# Nanobody mutations against a Rhodococcus MmcQ/YjbR family protein

The nanobody covered a largely helical, acidic surface on its target, an MmcQ/YjbR family DNA-binding protein from Rhodococcus. All structures and binding effects described here were computed, not measured.

Target sequence: MSSPIDDLLHHCRSLGLTADVGTMFRSPALRCEGKVFAFVGHNDTLIVKLPHDRIAELDADGLGHQVTMGERTMREWAEVPAGPAPELWNDLTVEAYRFVSSLVS

Starting nanobody: QVQLQESGGGLVQAGGSLRLTCALSERSSSLRALGWFRQPPGKEREFVASLYAKSGRTHYTDSVKGRFTISRDNAENTLYLQMNSLKTEDTAVYYCAAAEKFTSRLASIYAYWGQGTQVTVSS

Predicted structure:
């Protein structure tokens, strides 16, 4: 049985994306050119780096929320619970890859 | 690559009803959202309603809640907008759109667009 992060890595690679595995807060994380763009938290939630307007839309639709650390908001990080559709995590992980890839190039 | 074609627009008196139809040229498993947008005369295109392609979960702009219903017939590969209790401010060109990403109201995320159908609501 593969881990959720391994499934997400496999999905990215099936689309020709160059992602590898690193560590974020002691959890496995997906990286694009050394920058983390996705990982899975302890509550079976996907944490992904996305543009703020996408996070706001996900929040308004009840699919996820902006990440906060104490009282500080992380404006480009969303937490997304596992949903009924496996496509949600796959799609958001690819969006996060492309967003982060655009920042490092 | 999916193509979208709207129909069912026309002239209607305030308080009346119309049903808009959007034919999709093919079923695509990559579609995540289907939606209706409208462009009132002299105004920017605005969100009306959408649904997630698989789950069917719907979203509406506040001004149409309770009056408009978005729905889909997967067998006919068709999206509908039932518009009841129409008001003159509902006058607009209505566009059907599709996205390959989970989205509700962000027009910039919708990749495929129809050419539009005119709805005119007279007093």
């Amino acid at each position: 049985m593969s881990s959720p992060i391994d499934d997400l890595l496999h999905h990215c690679r099936s689309l020709g994306l160059t992602a590898d595995v690193g560590t974020m807060f002691r959890s496995p994380a997906l990286r694009c050119e050394g920058k983390v763009f996705a990982f899975v938290g302890h509550n079976d939630t996907l944490i992904v780096k996305l543009p703020h307007d996408r996070i706001a839309e996900l929040d308004a639709d009840g699919l996820g929320h902006q990440v906060t650390m104490g009282e500080r908001t992380m404006r480009e990080w969303a937490e997304v619970p596992a949903g009924p559709a496996p496509e949600l995590w796959n799609d958001l992980t690819v969006e996060a890859y492309r967003f982060v890839s655009s920042l490092v190039s | 690559q999916v193509q979208l074609q709207e129909s069912g627009g026309g002239l209607v008196q305030a308080g009346g009803s119309l049903r808009l139809t959007c034919a999709l040229s093919e079923r695509s498993s990559s579609l995540r959202a289907l939606g209706w947008f409208r462009q009132p005369p002299g105004k920017e295109r605005e969100f009306v309603a959408s649904l997630y392609a698989k789950s069917g979960r719907t979203h509406y702009t506040d001004s149409v809640k309770g009056r408009f219903t978005i729905s889909r017939d997967n067998a006919e590969n068709t999206l509908y907008l039932q518009m009841n209790s129409l008001k003159t401010e509902d006058t607009a060109v209505y566009y059907c759109a599709a996205a390959e990403k989970f989205t509700s109201r962000l027009a910039s995320i919708y990749a495929y667009w129809g050419q539009g159908t005119q709805v005119t609501v007279s007093s």

Numbering is sequential along each chain, with no antibody scheme applied. Each mutant was compared with the parent sequence, meaning the best design up to that point.

## 1. Position 109

The first mutant had arginine in place of Ile109, a CDR3 residue that rested against target Arg54. Predicted affinity rose, and the mutation was kept. The arginine packed against target Glu57 and formed a salt bridge with it, which probably outweighed repulsion from nearby Arg54.

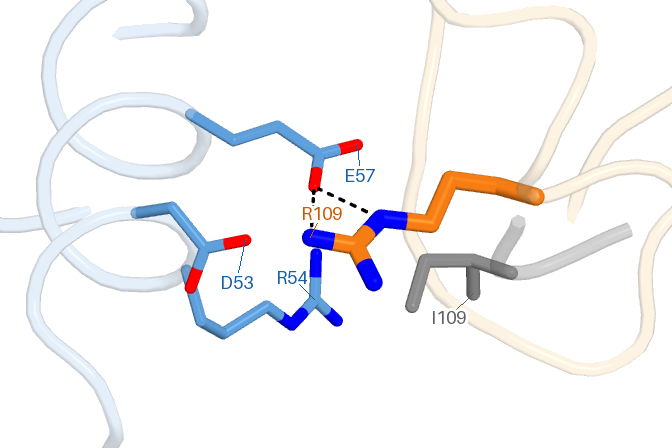
Arginine (orange) in place of Ile109 (gray), with target Asp53, Arg54 and Glu57 (blue). Each close-up shows one of several predicted models, with close polar atoms joined by dashes; only those that persist from model to model count as bonds in the text.

## 2. Position 106

Lysine was put in place of CDR3 Leu106, which lay against target Glu57. This mutant ranked higher and became the parent sequence. Lysine preserved the packing and added salt bridges to target Asp53 and Glu57, apparently more than repaying the loss of a hydrogen bond from binder Thr103 to Glu57.

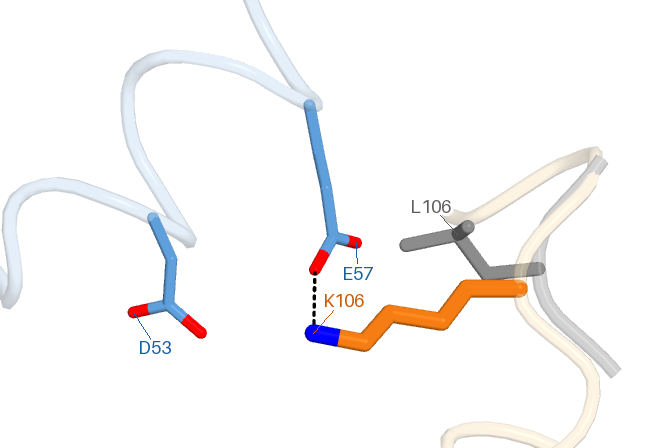
Lysine in place of Leu106, with target Asp53 and Glu57.

## 3. Position 52

Phenylalanine stood in place of CDR2 Tyr52, which hydrogen-bonded to target Asp61 and packed against Leu63. Predicted affinity fell sharply. The ring still met Leu63, but the hydrogen bond was gone, as was a salt bridge that binder Arg109 made with target Asp53 in the parent sequence. The tyrosine hydroxyl therefore seemed important.

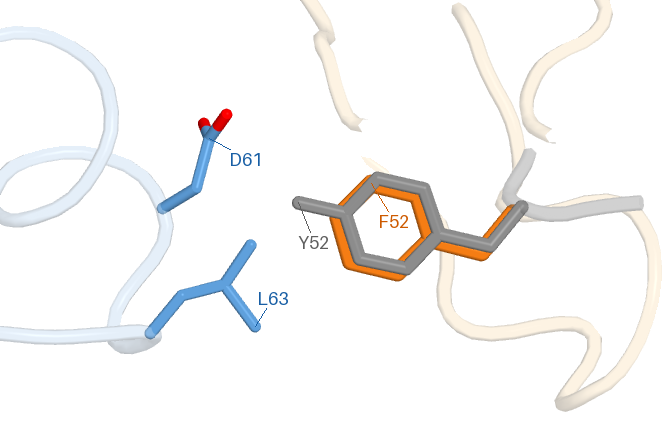
Phenylalanine in place of Tyr52, with target Asp61 and Leu63.

## 4. Positions 32 and 109

This mutant combined isoleucine in place of CDR1 Arg32 with phenylalanine in place of Arg109. Arg32 had packed on target Glu87 and paired with Asp91, while Arg109 had paired with Asp53 and Glu57. The predicted effect was strongly negative, and no reliable binding arrangement emerged. Removing positive charge from both acidic patches was a plausible cause.

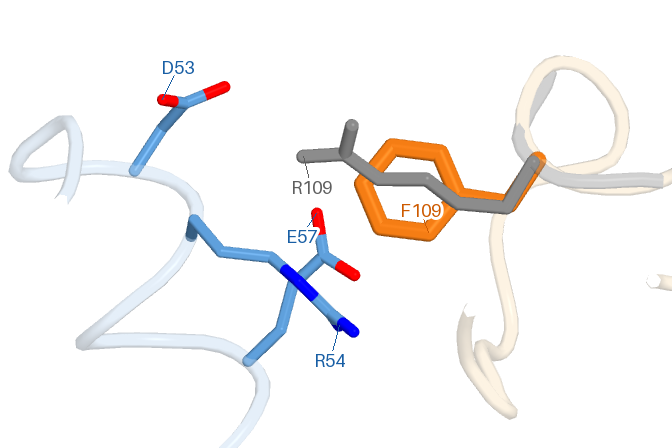
Phenylalanine in place of Arg109, overlaid on the parent pose, with target Asp53, Arg54 and Glu57.

## 5. Position 101

Glutamine was tested in place of CDR3 Lys101, which only grazed target Arg54 and Glu95. Predicted affinity was essentially unchanged, and lysine stayed. Glutamine was equally peripheral, suggesting that the charge here contributed little.

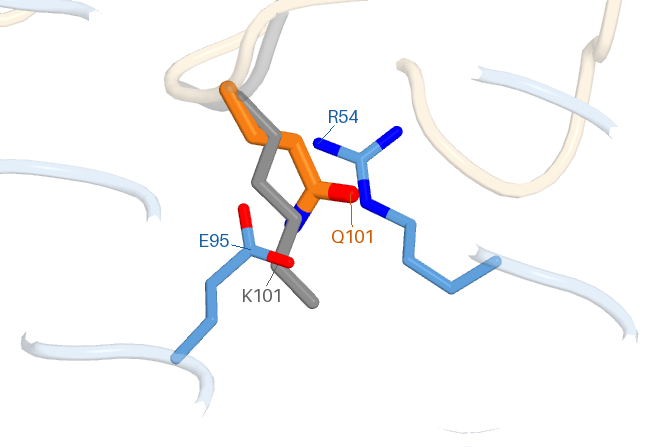
Glutamine in place of Lys101, with target Arg54 and Glu95.

## 6. Positions 32 and 57

Leucine in place of Arg32, the partner of target Glu87 and Asp91, came with lysine in place of CDR2 Arg57, which hydrogen-bonded to the target backbone at Asp61. The pair ranked far lower. Leucine touched Asp91 without a salt bridge, and lysine found no lasting partner. Binder Lys54 also traded its salt bridge to target Glu87 for simple packing, although binder Phe102 gained a backbone hydrogen bond to Asp91. The lost polar contacts were the likely cost, but neither mutation could be singled out.

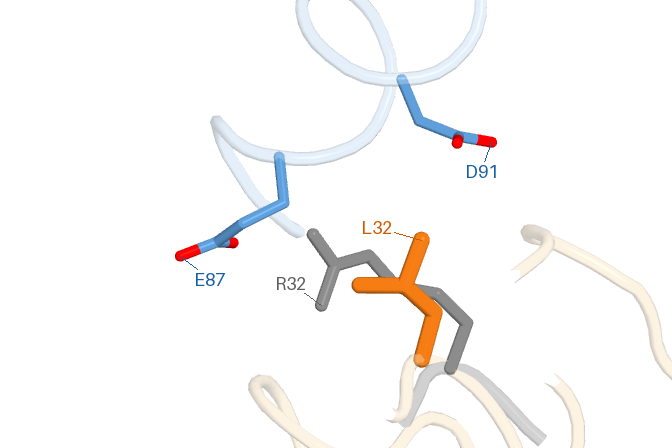
Leucine in place of Arg32, with target Glu87 and Asp91.

## 7. Position 52

Aspartate was introduced in place of Tyr52, beside target Asp61 and Leu63. The mutation was expected to hurt considerably, and the complex could not be modelled with confidence. A short carboxylate would presumably lose the ring's packing and repel Asp61.

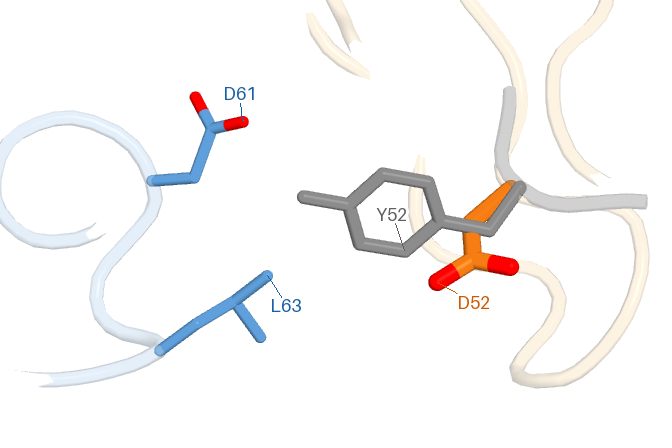
Aspartate in place of Tyr52, overlaid on the parent pose, with target Asp61 and Leu63.

## 8. Position 52

Glutamate in place of Tyr52 brought a longer acid to the same site by target Asp61 and Leu63. Predicted affinity fell steeply, again without a dependable pose. Extra reach apparently could not compensate for a like charge and a missing hydrogen-bond donor.

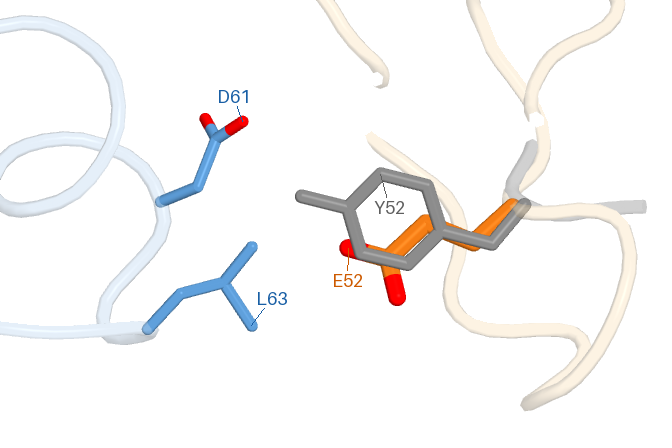
Glutamate in place of Tyr52, overlaid on the parent pose, with target Asp61 and Leu63.

## 9. Position 109

Phenylalanine in place of Arg109, the partner of target Asp53 and Glu57, was next tested alone. It ranked far lower. The ring packed against target Arg54 and Glu57 but could form no salt bridges, and binder Lys106 lost its own to Glu57. New hydrogen bonds from binder Thr103 and the Ser104 backbone to Glu57 seemed a poor substitute for charge pairing.

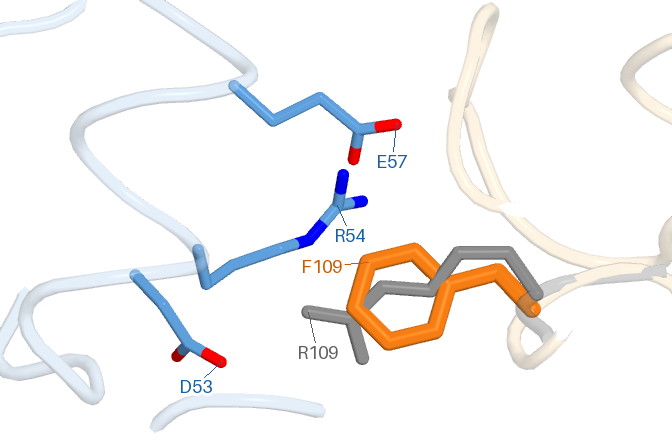
Phenylalanine in place of Arg109, with target Asp53, Arg54 and Glu57.

## 10. Positions 57 and 104

Glutamate in place of binder Arg57 accompanied tyrosine in place of CDR3 Ser104. Both original residues hydrogen-bonded to target Asp61, the arginine through that residue's backbone. The predicted effect was strongly negative. The glutamate merely brushed target Pro84, while the tyrosine packed on Asp61 and made a backbone hydrogen bond with it. Binder Arg105 gained bonds to target Ala60 and Asp61, but Tyr52 released Asp61, and Lys106 and Arg109 released Asp53. Either mutation might have driven this rearrangement.

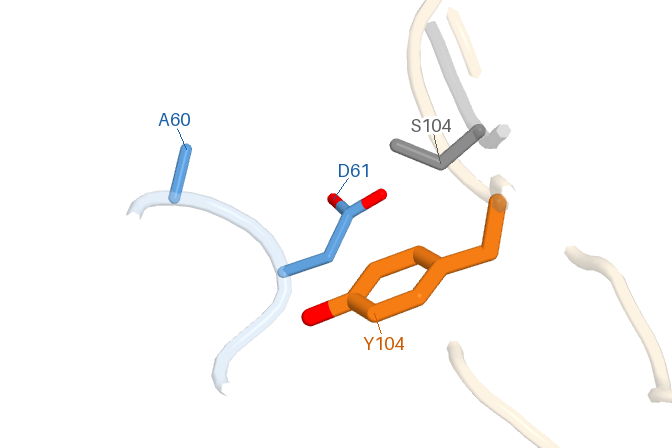
Tyrosine in place of Ser104, with target Ala60 and Asp61.

## 11. Position 104

This mutant had arginine in place of Ser104, a hydrogen-bond partner of target Asp61. Predicted affinity fell markedly. Arginine formed a salt bridge and a backbone hydrogen bond with Asp61, and binder Thr103 bonded to target Glu57. However, the Tyr52 bond to Asp61 and the Lys106 salt bridge to Glu57 disappeared. As with tyrosine here, a bulky side chain may have displaced more useful contacts.

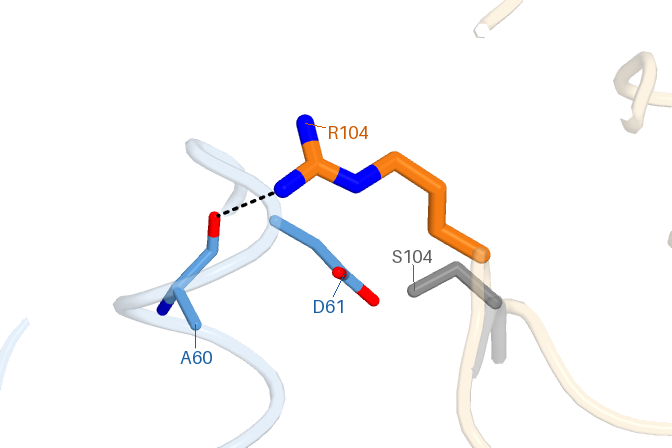
Arginine in place of Ser104, with target Ala60 and Asp61.

## 12. Positions 52 and 57

Threonine in place of Tyr52 and phenylalanine in place of binder Arg57 altered CDR2 residues that both hydrogen-bonded to target Asp61. Together they were expected to hurt greatly. Threonine made no persistent contact, phenylalanine settled against target Pro84, and binder Arg109 lost its salt bridge to Asp53. Backbone hydrogen bonds linking Asp61 to binder His59 and Ser104 apparently did not replace the original ones.

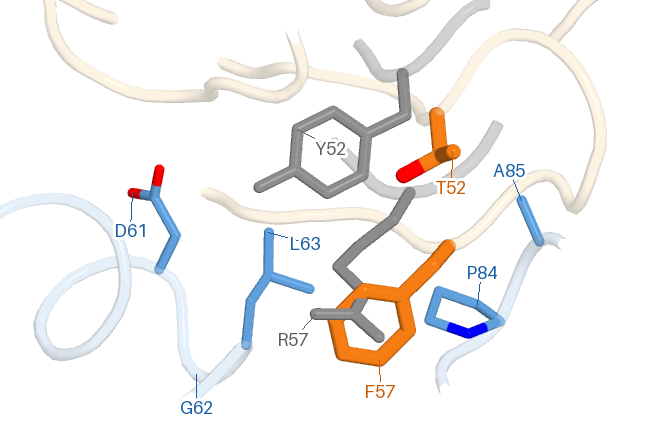
Threonine in place of Tyr52 and phenylalanine in place of Arg57, with target Asp61, Leu63 and Pro84.

## 13. Position 100

Aspartate was placed in CDR3 in place of Glu100, which hardly reached target Asp91. The mutant ranked lower. Aspartate was just as remote, so direct contacts did not explain the result, though binder Lys106 lost its salt bridge to target Glu57.

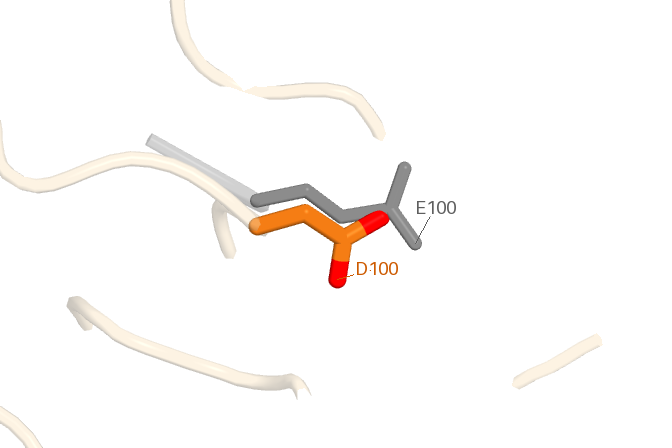
Aspartate in place of Glu100, with no target residue close enough to be drawn.

## 14. Position 109

Proline went in place of Arg109, which paired with target Asp53 and Glu57. The predicted effect was large and negative. Proline scarcely met Glu57. Binder Tyr52 and Arg57 lost their bonds to target Asp61, and Lys106 lost Asp53, although Ser104 gained a backbone bond to Asp61. Besides removing charge, proline may have distorted CDR3.

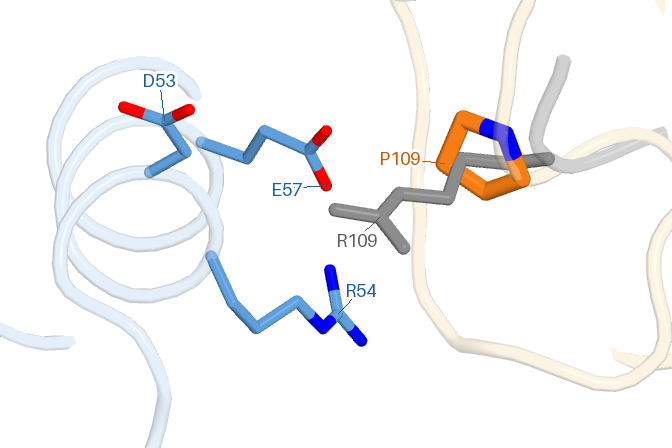
Proline in place of Arg109, with target Asp53, Arg54 and Glu57.

## 15. Positions 100 and 103

Leucines were put in place of CDR3 Glu100 and Thr103, which had only marginal contact with the target, the former at Asp91 and the latter at Glu57 and Asp61. Predicted affinity fell sharply, and no trustworthy pose was obtained. Those slight contacts offered little explanation, and the two mutations could not be separated.

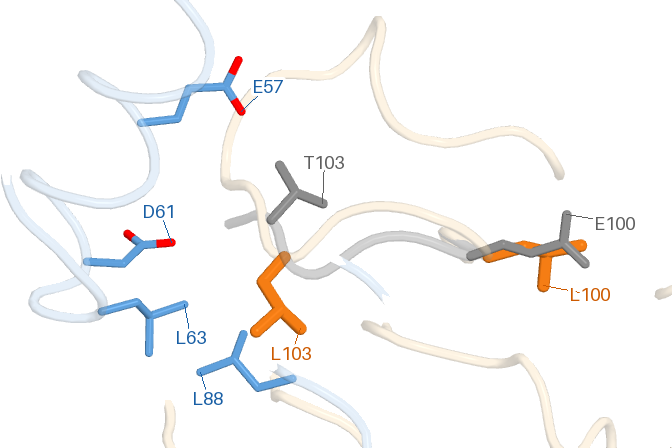
Leucines in place of Glu100 and Thr103, overlaid on the parent pose, with target Glu57, Asp61, Leu63 and Leu88.

## 16. Positions 54 and 100

Tyrosines were introduced in place of CDR2 Lys54, which formed a salt bridge with target Glu87, and Glu100, at the fringe of Asp91. Predicted affinity rose, and both mutations were kept. Tyr54 packed against target Pro84 and Ala85, Tyr100 stayed peripheral, and binder Thr103 regained its hydrogen bond to target Glu57. Covering a nonpolar loop and removing an acid near an acidic surface could each have helped; neither mutation was tested alone.

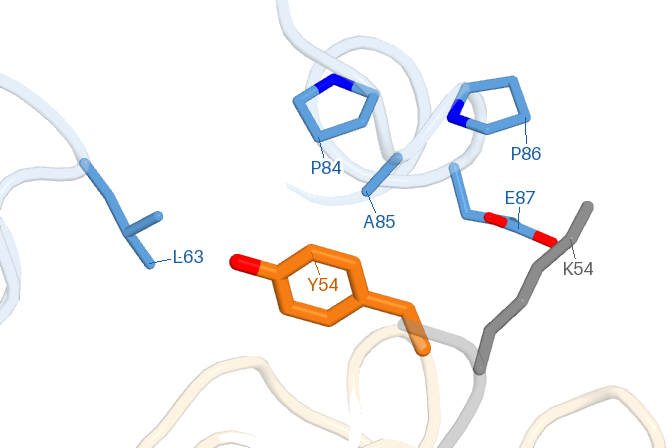
Tyrosine in place of Lys54, with target Pro84, Ala85 and Glu87.

## What the predictions favor

The best design carried Tyr54, Tyr100, Lys106 and Arg109. It ranked far higher than the starting nanobody, and its interface was modelled with confidence.

Final nanobody: QVQLQESGGGLVQAGGSLRLTCALSERSSSLRALGWFRQPPGKEREFVASLYAYSGRTHYTDSVKGRFTISRDNAENTLYLQMNSLKTEDTAVYYCAAAYKFTSRKASRYAYWGQGTQVTVSS

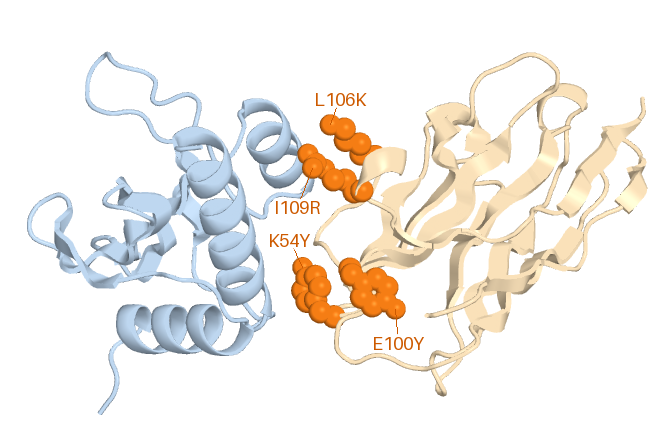
The final complex, with the target pale blue, the binder pale orange and the side chains that differ from the start as orange spheres.

The predictions favored long, positive side chains at binder positions 106 and 109, facing target Asp53 and Glu57. Around target Asp61 they favored hydrogen-bond donors: tyrosine at 52, a small serine at 104 and probably arginine at 57. Binder Arg32 also seemed worth keeping against target Asp91, although it and Arg57 were changed only alongside other residues.

Aromatic rings suited the nonpolar parts of the site. Binder Phe102, never varied, packed among target Leu63, Ala85, Glu87, Leu88 and Asp91, while Tyr54, favored together with Tyr100, covered Pro84 and Ala85. The predictions argued against replacing Tyr52, enlarging Ser104, removing the charge at 109 or shortening the acid at 100. A new salt bridge was not enough when established contacts were lost with it.